Client: The target is a thermonuclease family protein from Alphaproteobacteria: MVDGDTFWFRGEKIRIADIDTPELSPPRCEHERELGLAAEKRLLDILNSGPLSFKTTARDEDRFGRKLRIVYRERRSVGDILIAQGLARKWQGSRRSWCE

The starting antibody Fv, numbered sequentially along each chain, is: VH: EVQLVESGPALVKPTQTLTLTCSFSGFSSSLSDFSVSWIRQPPGKALEWLALINSVLGVTYITYSSSLKTRLTISKDTSKSQVVLTMTNMDPVDTATYYCARTDIETELGAFGFDLWGRGTLVTVSS VL: QPVLTQPPSASGTPGQRVTISCSGSSSKFGNYYISWYQQVPGTAPKLLIYGNDDRPSGVPDRFSGSKSATSASLAISGLQSEDEADYYCAALDSSSPLRWVFGGGTKLTVL

The predicted pose of the binder on its target:
């Protein structure tokens, strides 16, 4: 399953490190739902457009067992692409509201 | 050939509201994903970013310069391929050339820079 | 509010290499994507470098960008008289909300 910051790759659940995307399970408002769906679809488009590379972070897994990775298409961070399009934010230690 | 064209008044009186339009020309009329910013430059001074509007997969994202956000409103009119900036309470210090510029967000890698600029429109704020 | 600092001026002679720096006062500078613009007086800015070190099509390879955790540089090799212009760095600040910031500009004189 894919959402805006988490996807399956070769049997592993990958969490894109250092970003946060709107929550879809469940969203807290209509704006969060719209952004979350857009982020999920854009991530799918990026992942399906060509080869990926991964960089490990100091911490290999989060407390939910997801592999923490910085994900690249060529030389560009996928997380940073989503941020630049307004579909993600830098992770700053806590989740921030997408709903006013 | 793809172009951005700014339009609006050349002269505005202090306290009035400025309305500027950025029109996309040479594009398909159905342009669905875009990122457009407004940037100004007072005569002889540095560039100053004002606001951006992203439209991605039908979802709009808007941000403003922190110092000017109470005076600015940015919006889109997709039926006319236009972006509109409104700036309230104009003052002589707001005299500048106003540019619209885009980043190319239609590629999956994204562009991290303004690759297309309008020629700019000079707005003078004077009584 | 992030600030990008550039030297107000730079100079060189034809054929030489010149660098123009862009530094930030924020600890977040290492996470910025830097772009560089050339502005000939009376014209709109033109993109030279985006994404720290990428050149758009049509920009000569004598223009190059680099970035460290605390600063960025534009290098111009084989300096030519038509390179005399104003040069701006800009950063995409990815904190929330997403914002752009320009440096103060550098006037390059070709002697």
């Amino acid at each position: 399953m894919v959402d805006g910051d988490t996807f399956w790759f070769r049997g592993e659940k990958i969490r894109i490190a250092d970003i946060d995307t709107p929550e879809l399970s469940p969203p807290r408002c209509e704006h969060e739902r719209e952004l979350g769906l857009a982020a999920e679809k854009r991530l799918l488009d990026i992942l399906n457009s060509g080869p990926l590379s991964f960089k490990t972070t100091a911490r290999d897994e989060d407390r939910f067992g997801r592999k923490l990775r910085i994900v690249y298409r060529e030389r560009r961070s996928v997380g940073d692409i989503l941020i630049a399009q307004g579909l993600a934010r830098k992770w700053q230690g806590s989740r921030r509201s997408w709903c006013e | 050939e793809v172009q951005l064209v700014e339009s609006g008044p050349a002269l505005v009186k202090p306290t009035q509201t400025l309305t500027l339009t950025c029109s996309f020309s040479g594009f398909s009329s159905s342009l669905s994903d875009f990122s457009v910013s407004w940037i100004r430059q007072p005569p002889g001074k540095a560039l100053e970013w004002l606001a951006l509007i992203n439209s991605v997969l039908g979802v709009t994202y808007i941000t403003y310069s922190s110092s000017l956000k109470t005076r600015l409103t940015i919006s889109k009119d997709t039926s006319k391929s236009q972006v509109v900036l409104t700036m309230t309470n104009m003052d002589p210090v707001d005299t500048a050339t106003y540019y619209c510029a885009r980043t190319d967000i239609e590629t999956e890698l994204g562009a991290f820079g303004f690759d297309l600029w309008g020629r700019g429109t000079l707005v003078t704020v004077s009584s | 509010q992030p600030v990008l600092t550039q030297p107000p001026s730079a100079s060189g002679t034809p054929g030489q290499r010149v660098t123009i720096s862009c530094s930030g006062s924020s600890s977040k500078f290492g996470n910025y994507y830097i772009s560089w613009y050339q502005q000939v007086p009376g014209t709109a800015p033109k993109l030279l470098i985006y994404g720290n070190d990428d050149r758009p099509s049509g920009v000569p390879d004598r223009f190059s960008g680099s970035k460290s955790a605390t600063s960025a540089s534009l290098a111009i090799s084989g300096l030519q008289s038509e390179d005399e212009a104003d040069y701006y760095c800009a950063a995409l600040d990815s904190s929330s909300p997403l914002r752009w910031v320009f440096g103060g500009g550098t006037k390059l004189t070709v002697l």

Consultant: All structures and binding effects here are computed predictions, not measurements.

Client: VL G51, in CDR-L2, makes a backbone hydrogen bond to target R76. Does G51→Y disrupt association?

Consultant: No, association is predicted to improve, and this becomes the parent sequence. The tyrosine lies against target R76 and D80, hydrogen-bonding to D80 and the S77 backbone. It probably fills space that glycine leaves empty.

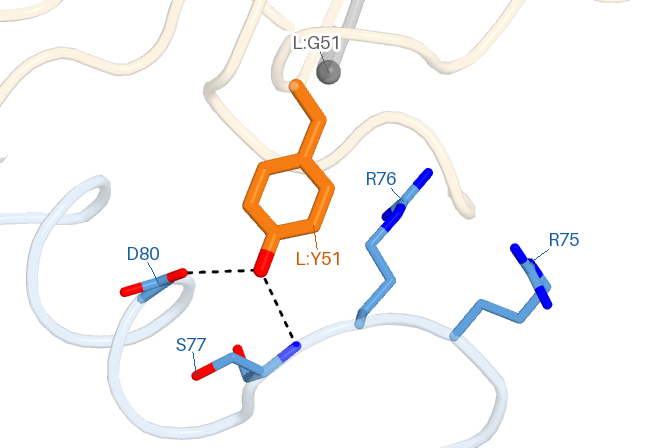
VL G51→Y by target R75, R76, S77 and D80, with the old residue gray, the new orange and the target blue. Only one of the repeated predictions is pictured each time, with dashes for its possible hydrogen bonds; the text counts only contacts that most of the models share.

Client: VH L57, in CDR-H2, touches target A38 and K41, while F112, in CDR-H3, touches D80, I81 and A84. What does VH L57→N + F112→L do to affinity?

Consultant: Predicted affinity holds steady, so the parent stays. N57 keeps target K41 and L112 keeps A84. A smaller hydrophobic side chain may suffice at 112.

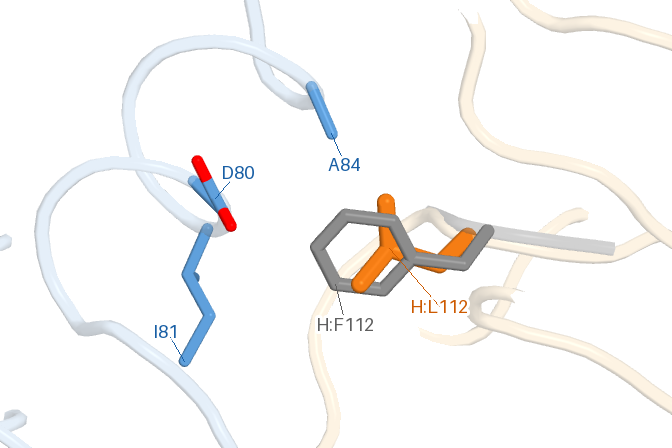
VH F112→L by target D80, I81 and A84.

Client: VH I105, in CDR-H3, rests against target Q85. Is I105→R an upgrade?

Consultant: No, it's a predicted sideways move, and isn't kept. The arginine sits near the like charge of target R42 without evident cost, perhaps because its flexible tip can reach water.

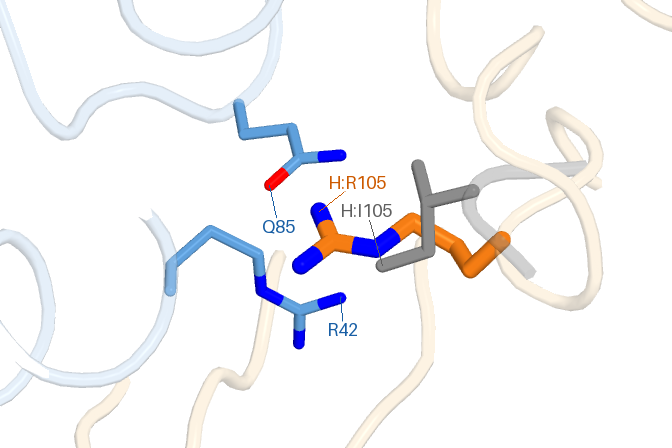
VH I105→R by target R42 and Q85.

Client: Does VH F112→R, replacing the ring against target D80, I81 and A84, disrupt association?

Consultant: Yes, severely in the prediction. The arginine finds no stable partner, even with acidic D80 nearby, and VL Y51 loses its hydrogen bond to that residue. A charge probably suits the nonpolar I81 and A84 patch poorly.

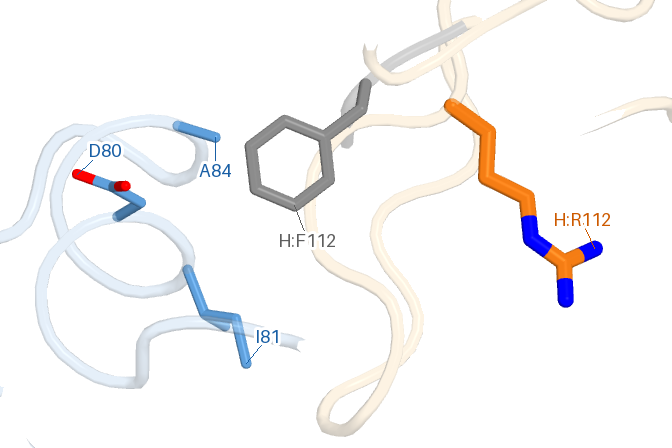
VH F112→R by target D80, I81 and A84.

Client: VL Y33, in CDR-L1, hydrogen-bonds to target D80 beside the VH F112 patch. What does VH F112→Q + VL Y33→V do to affinity?

Consultant: It lowers predicted affinity. Q112 still meets target D80 and A84 but misses I81, while V33 only grazes D80. Lost hydrophobic contact or the missing hydroxyl could be responsible.

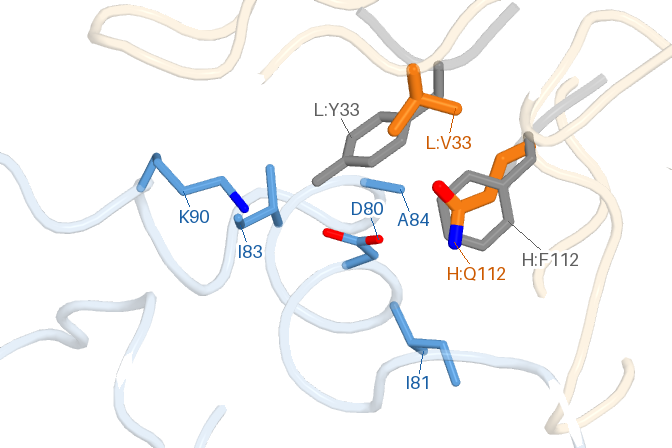
VH F112→Q + VL Y33→V by target D80, I81, I83, A84 and K90.

Client: Is VH I105→T, changing the side chain against target Q85, an upgrade?

Consultant: No, predicted binding is level and the parent stays. The Q85 contact gives way to a backbone hydrogen bond with target R42. Since arginine is also tolerated, this side chain seems to matter little.

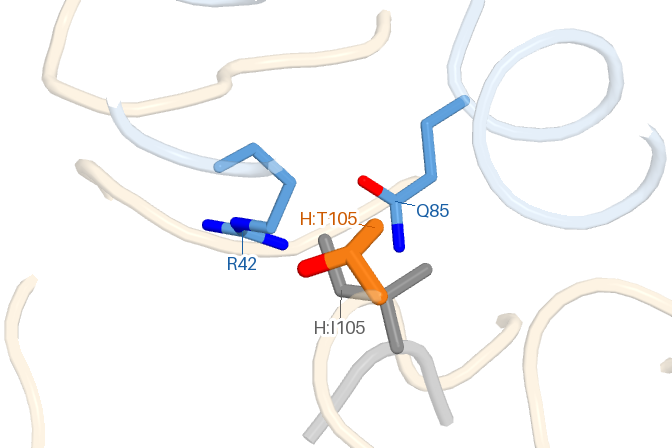
VH I105→T by target R42 and Q85.

Client: VH V56, in CDR-H2, touches target L87, and VL Y51 engages R76, S77 and D80. Does VH V56→I + VL Y51→G disrupt association?

Consultant: Yes, association is predicted to weaken. I56 shifts to target Q85, G51 merely brushes R76, and VH D33 loses its salt bridge to R42. Removing the tyrosine is the likely cause, since that undoes the earlier gain.

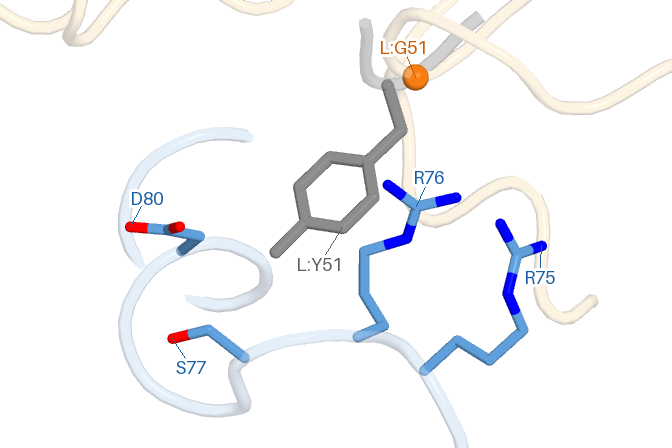
VL Y51→G by target R75, R76, S77 and D80.

Client: VL L98, in CDR-L3, lies against target I83 and A84. What does L98→I do to affinity?

Consultant: Nothing meaningful is predicted, so leucine stays. Isoleucine only skims target I83, A84 and G86, suggesting that a snug fit here is dispensable.

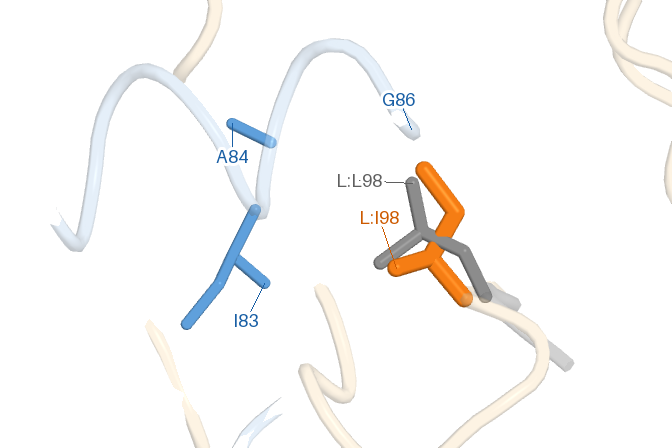
VL L98→I by target I83, A84 and G86.

Client: Is VH V56→I alone, at the contact with target L87, an upgrade?

Consultant: No, it's a computed sideways move and isn't adopted. Isoleucine makes glancing contact with target A38, R42, Q85 and L87. That further implicates VL Y51→G in the paired mutant's loss.

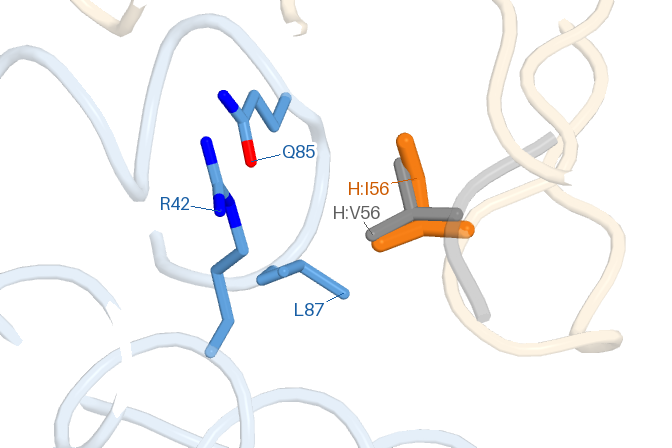
VH V56→I by target R42, Q85 and L87.

Client: VH F112 and VL Y51 both touch target D80, the former also reaching I81 and A84, the latter R76 and S77. Does VH F112→H + VL Y51→G disrupt association?

Consultant: Yes, the prediction is weaker association. H112 contacts target R76 instead of its usual patch, and G51 hardly reaches R76. The missing tyrosine could explain this by itself, so histidine's share is uncertain.

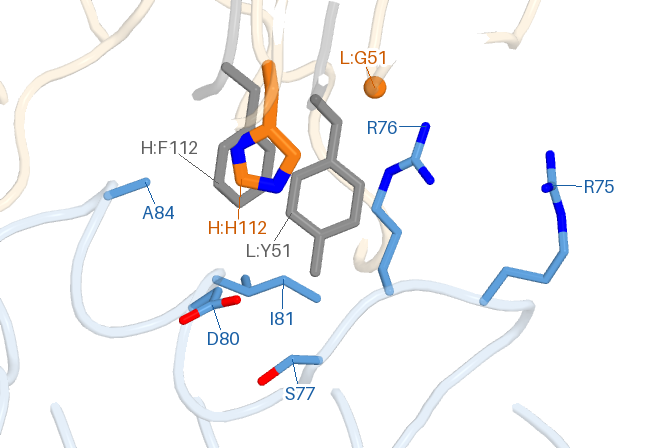
VH F112→H + VL Y51→G by target R75, R76, S77, D80, I81 and A84.

Client: What does VH L57→K + F112→K do to affinity, replacing the leucine at target A38 and K41 and the ring at D80, I81 and A84?

Consultant: Predicted affinity falls. K57 keeps its contacts, adds target R42 and forms a salt bridge with D45, but K112 has no lasting partner. As with arginine, charge at 112 is the likely problem.

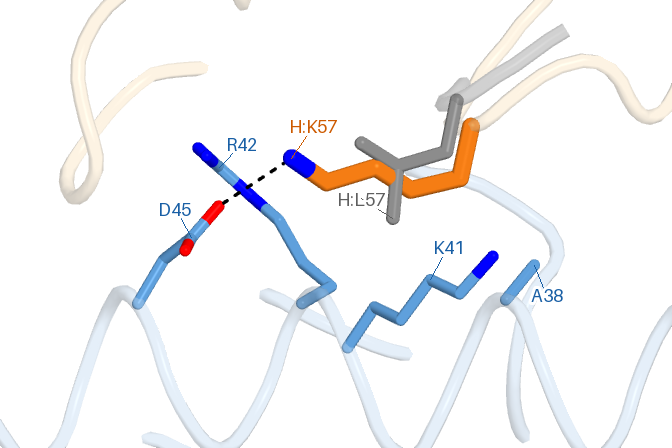
VH L57→K by target A38, K41, R42 and D45.

Client: VL Y50, in the framework, hydrogen-bonds to target R76, and VL S96, in CDR-L3, to R89. Is VL Y50→E + S96→T an upgrade?

Consultant: Yes, it's a predicted upgrade, and both mutations enter the parent sequence. E50 forms a salt bridge with target R76, while T96 trades the hydrogen bond for contact with R89 and R96. Charge pairing is a plausible reason, though this mutant can't apportion credit.

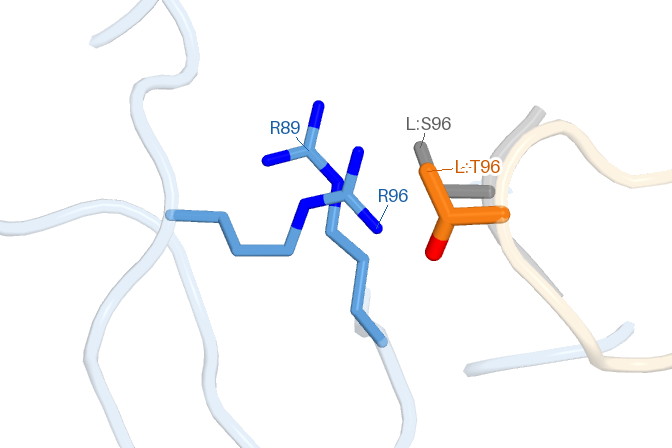
VL S96→T by target R89 and R96.

Client: VH I105 now touches target Q85 and bonds to R42 through its backbone, while VL Y51 still holds R76, S77 and D80. Does VH I105→L + VL Y51→K disrupt association?

Consultant: Yes, modelled association suffers. L105 keeps only target Q85. K51 makes a salt bridge with D80 but loses the S77 bond. Given the tolerance at 105, I suspect lysine is a poor substitute for the ring, especially beside positive R76.

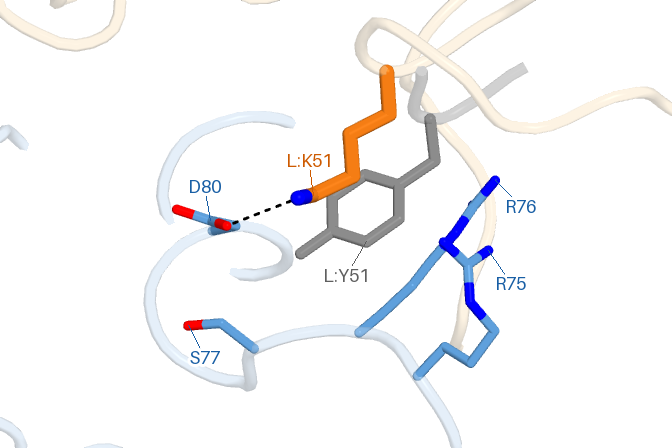
VL Y51→K by target R75, R76, S77 and D80.

Client: VL E50 and CDR-L2's D54 both form salt bridges with target R76. What does VL E50→Y + D54→K do to affinity?

Consultant: It lowers expected affinity. Both bridges vanish, Y50 has no consistent contact, and K54 approaches positive target R75. This basic loop appears to prefer acidic partners, though the two effects aren't separated.

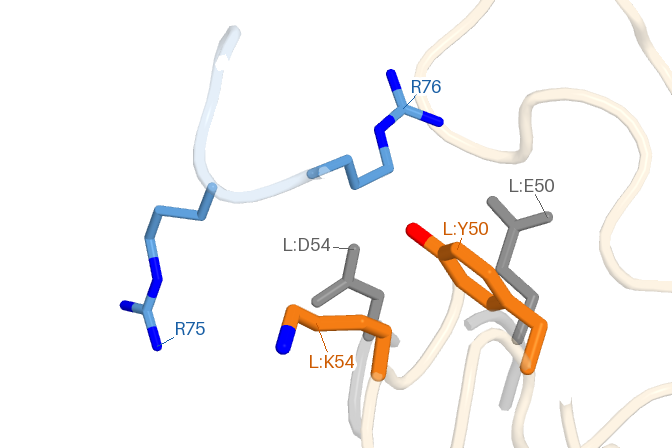
VL E50→Y + D54→K by target R75 and R76.

Client: VL T96 sits against target R89 and R96. Is T96→S an upgrade?

Consultant: No, it's predicted to be a sideways move, so threonine stays. Serine regains the hydrogen bond to target R89 and loses the R96 contact. With the two interchangeable, VL Y50→E probably accounts for the earlier paired gain.

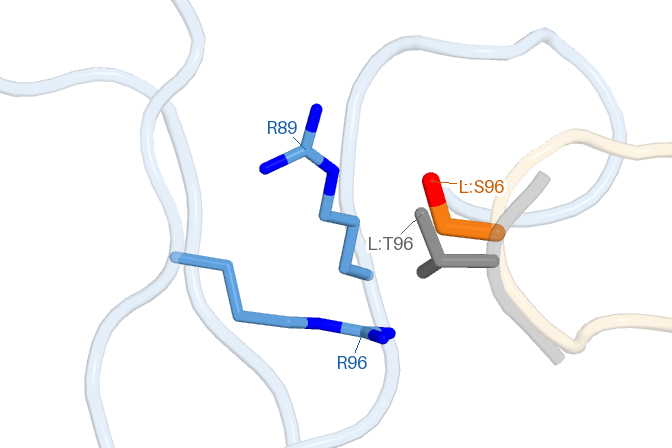
VL T96→S by target R89 and R96.

Client: Which design comes out best?

Consultant: The one carrying VL Y50→E + G51→Y + S96→T, predicted to bind far better than the start: VH: EVQLVESGPALVKPTQTLTLTCSFSGFSSSLSDFSVSWIRQPPGKALEWLALINSVLGVTYITYSSSLKTRLTISKDTSKSQVVLTMTNMDPVDTATYYCARTDIETELGAFGFDLWGRGTLVTVSS VL: QPVLTQPPSASGTPGQRVTISCSGSSSKFGNYYISWYQQVPGTAPKLLIEYNDDRPSGVPDRFSGSKSATSASLAISGLQSEDEADYYCAALDSSTPLRWVFGGGTKLTVL

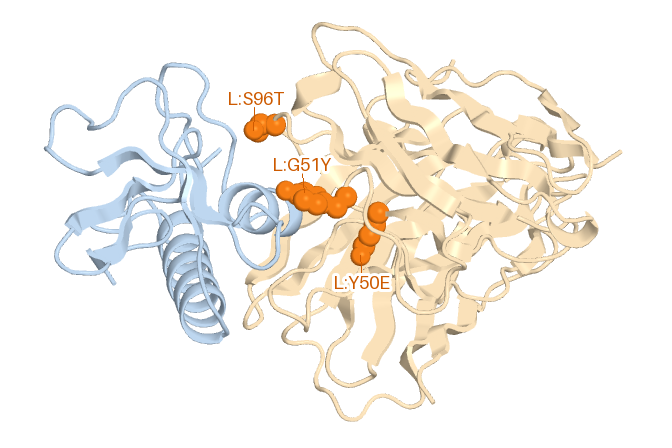
The final complex, with the target pale blue, the binder pale orange and side chains differing from the start as orange spheres.

Client: What does this target want from a binder?

Consultant: The predictions favor tyrosine at VL 51, spanning target R76, S77 and D80, with acidic side chains at VL 50 and 54 pairing with R76. They favor a hydrophobic residue at VH 112 against target A84: phenylalanine, or possibly leucine. VL Y33 bonding to target D80 and VH D33 pairing with R42 look worth keeping, though neither is tested alone. VH 56 and 105 and VL 96 and 98 tolerate the substitutions tried singly.

They disfavor positive charge at VH 112 and glycine at VL 51, and probably lysine at VL 51 or 54, beside the target's arginine-rich loop.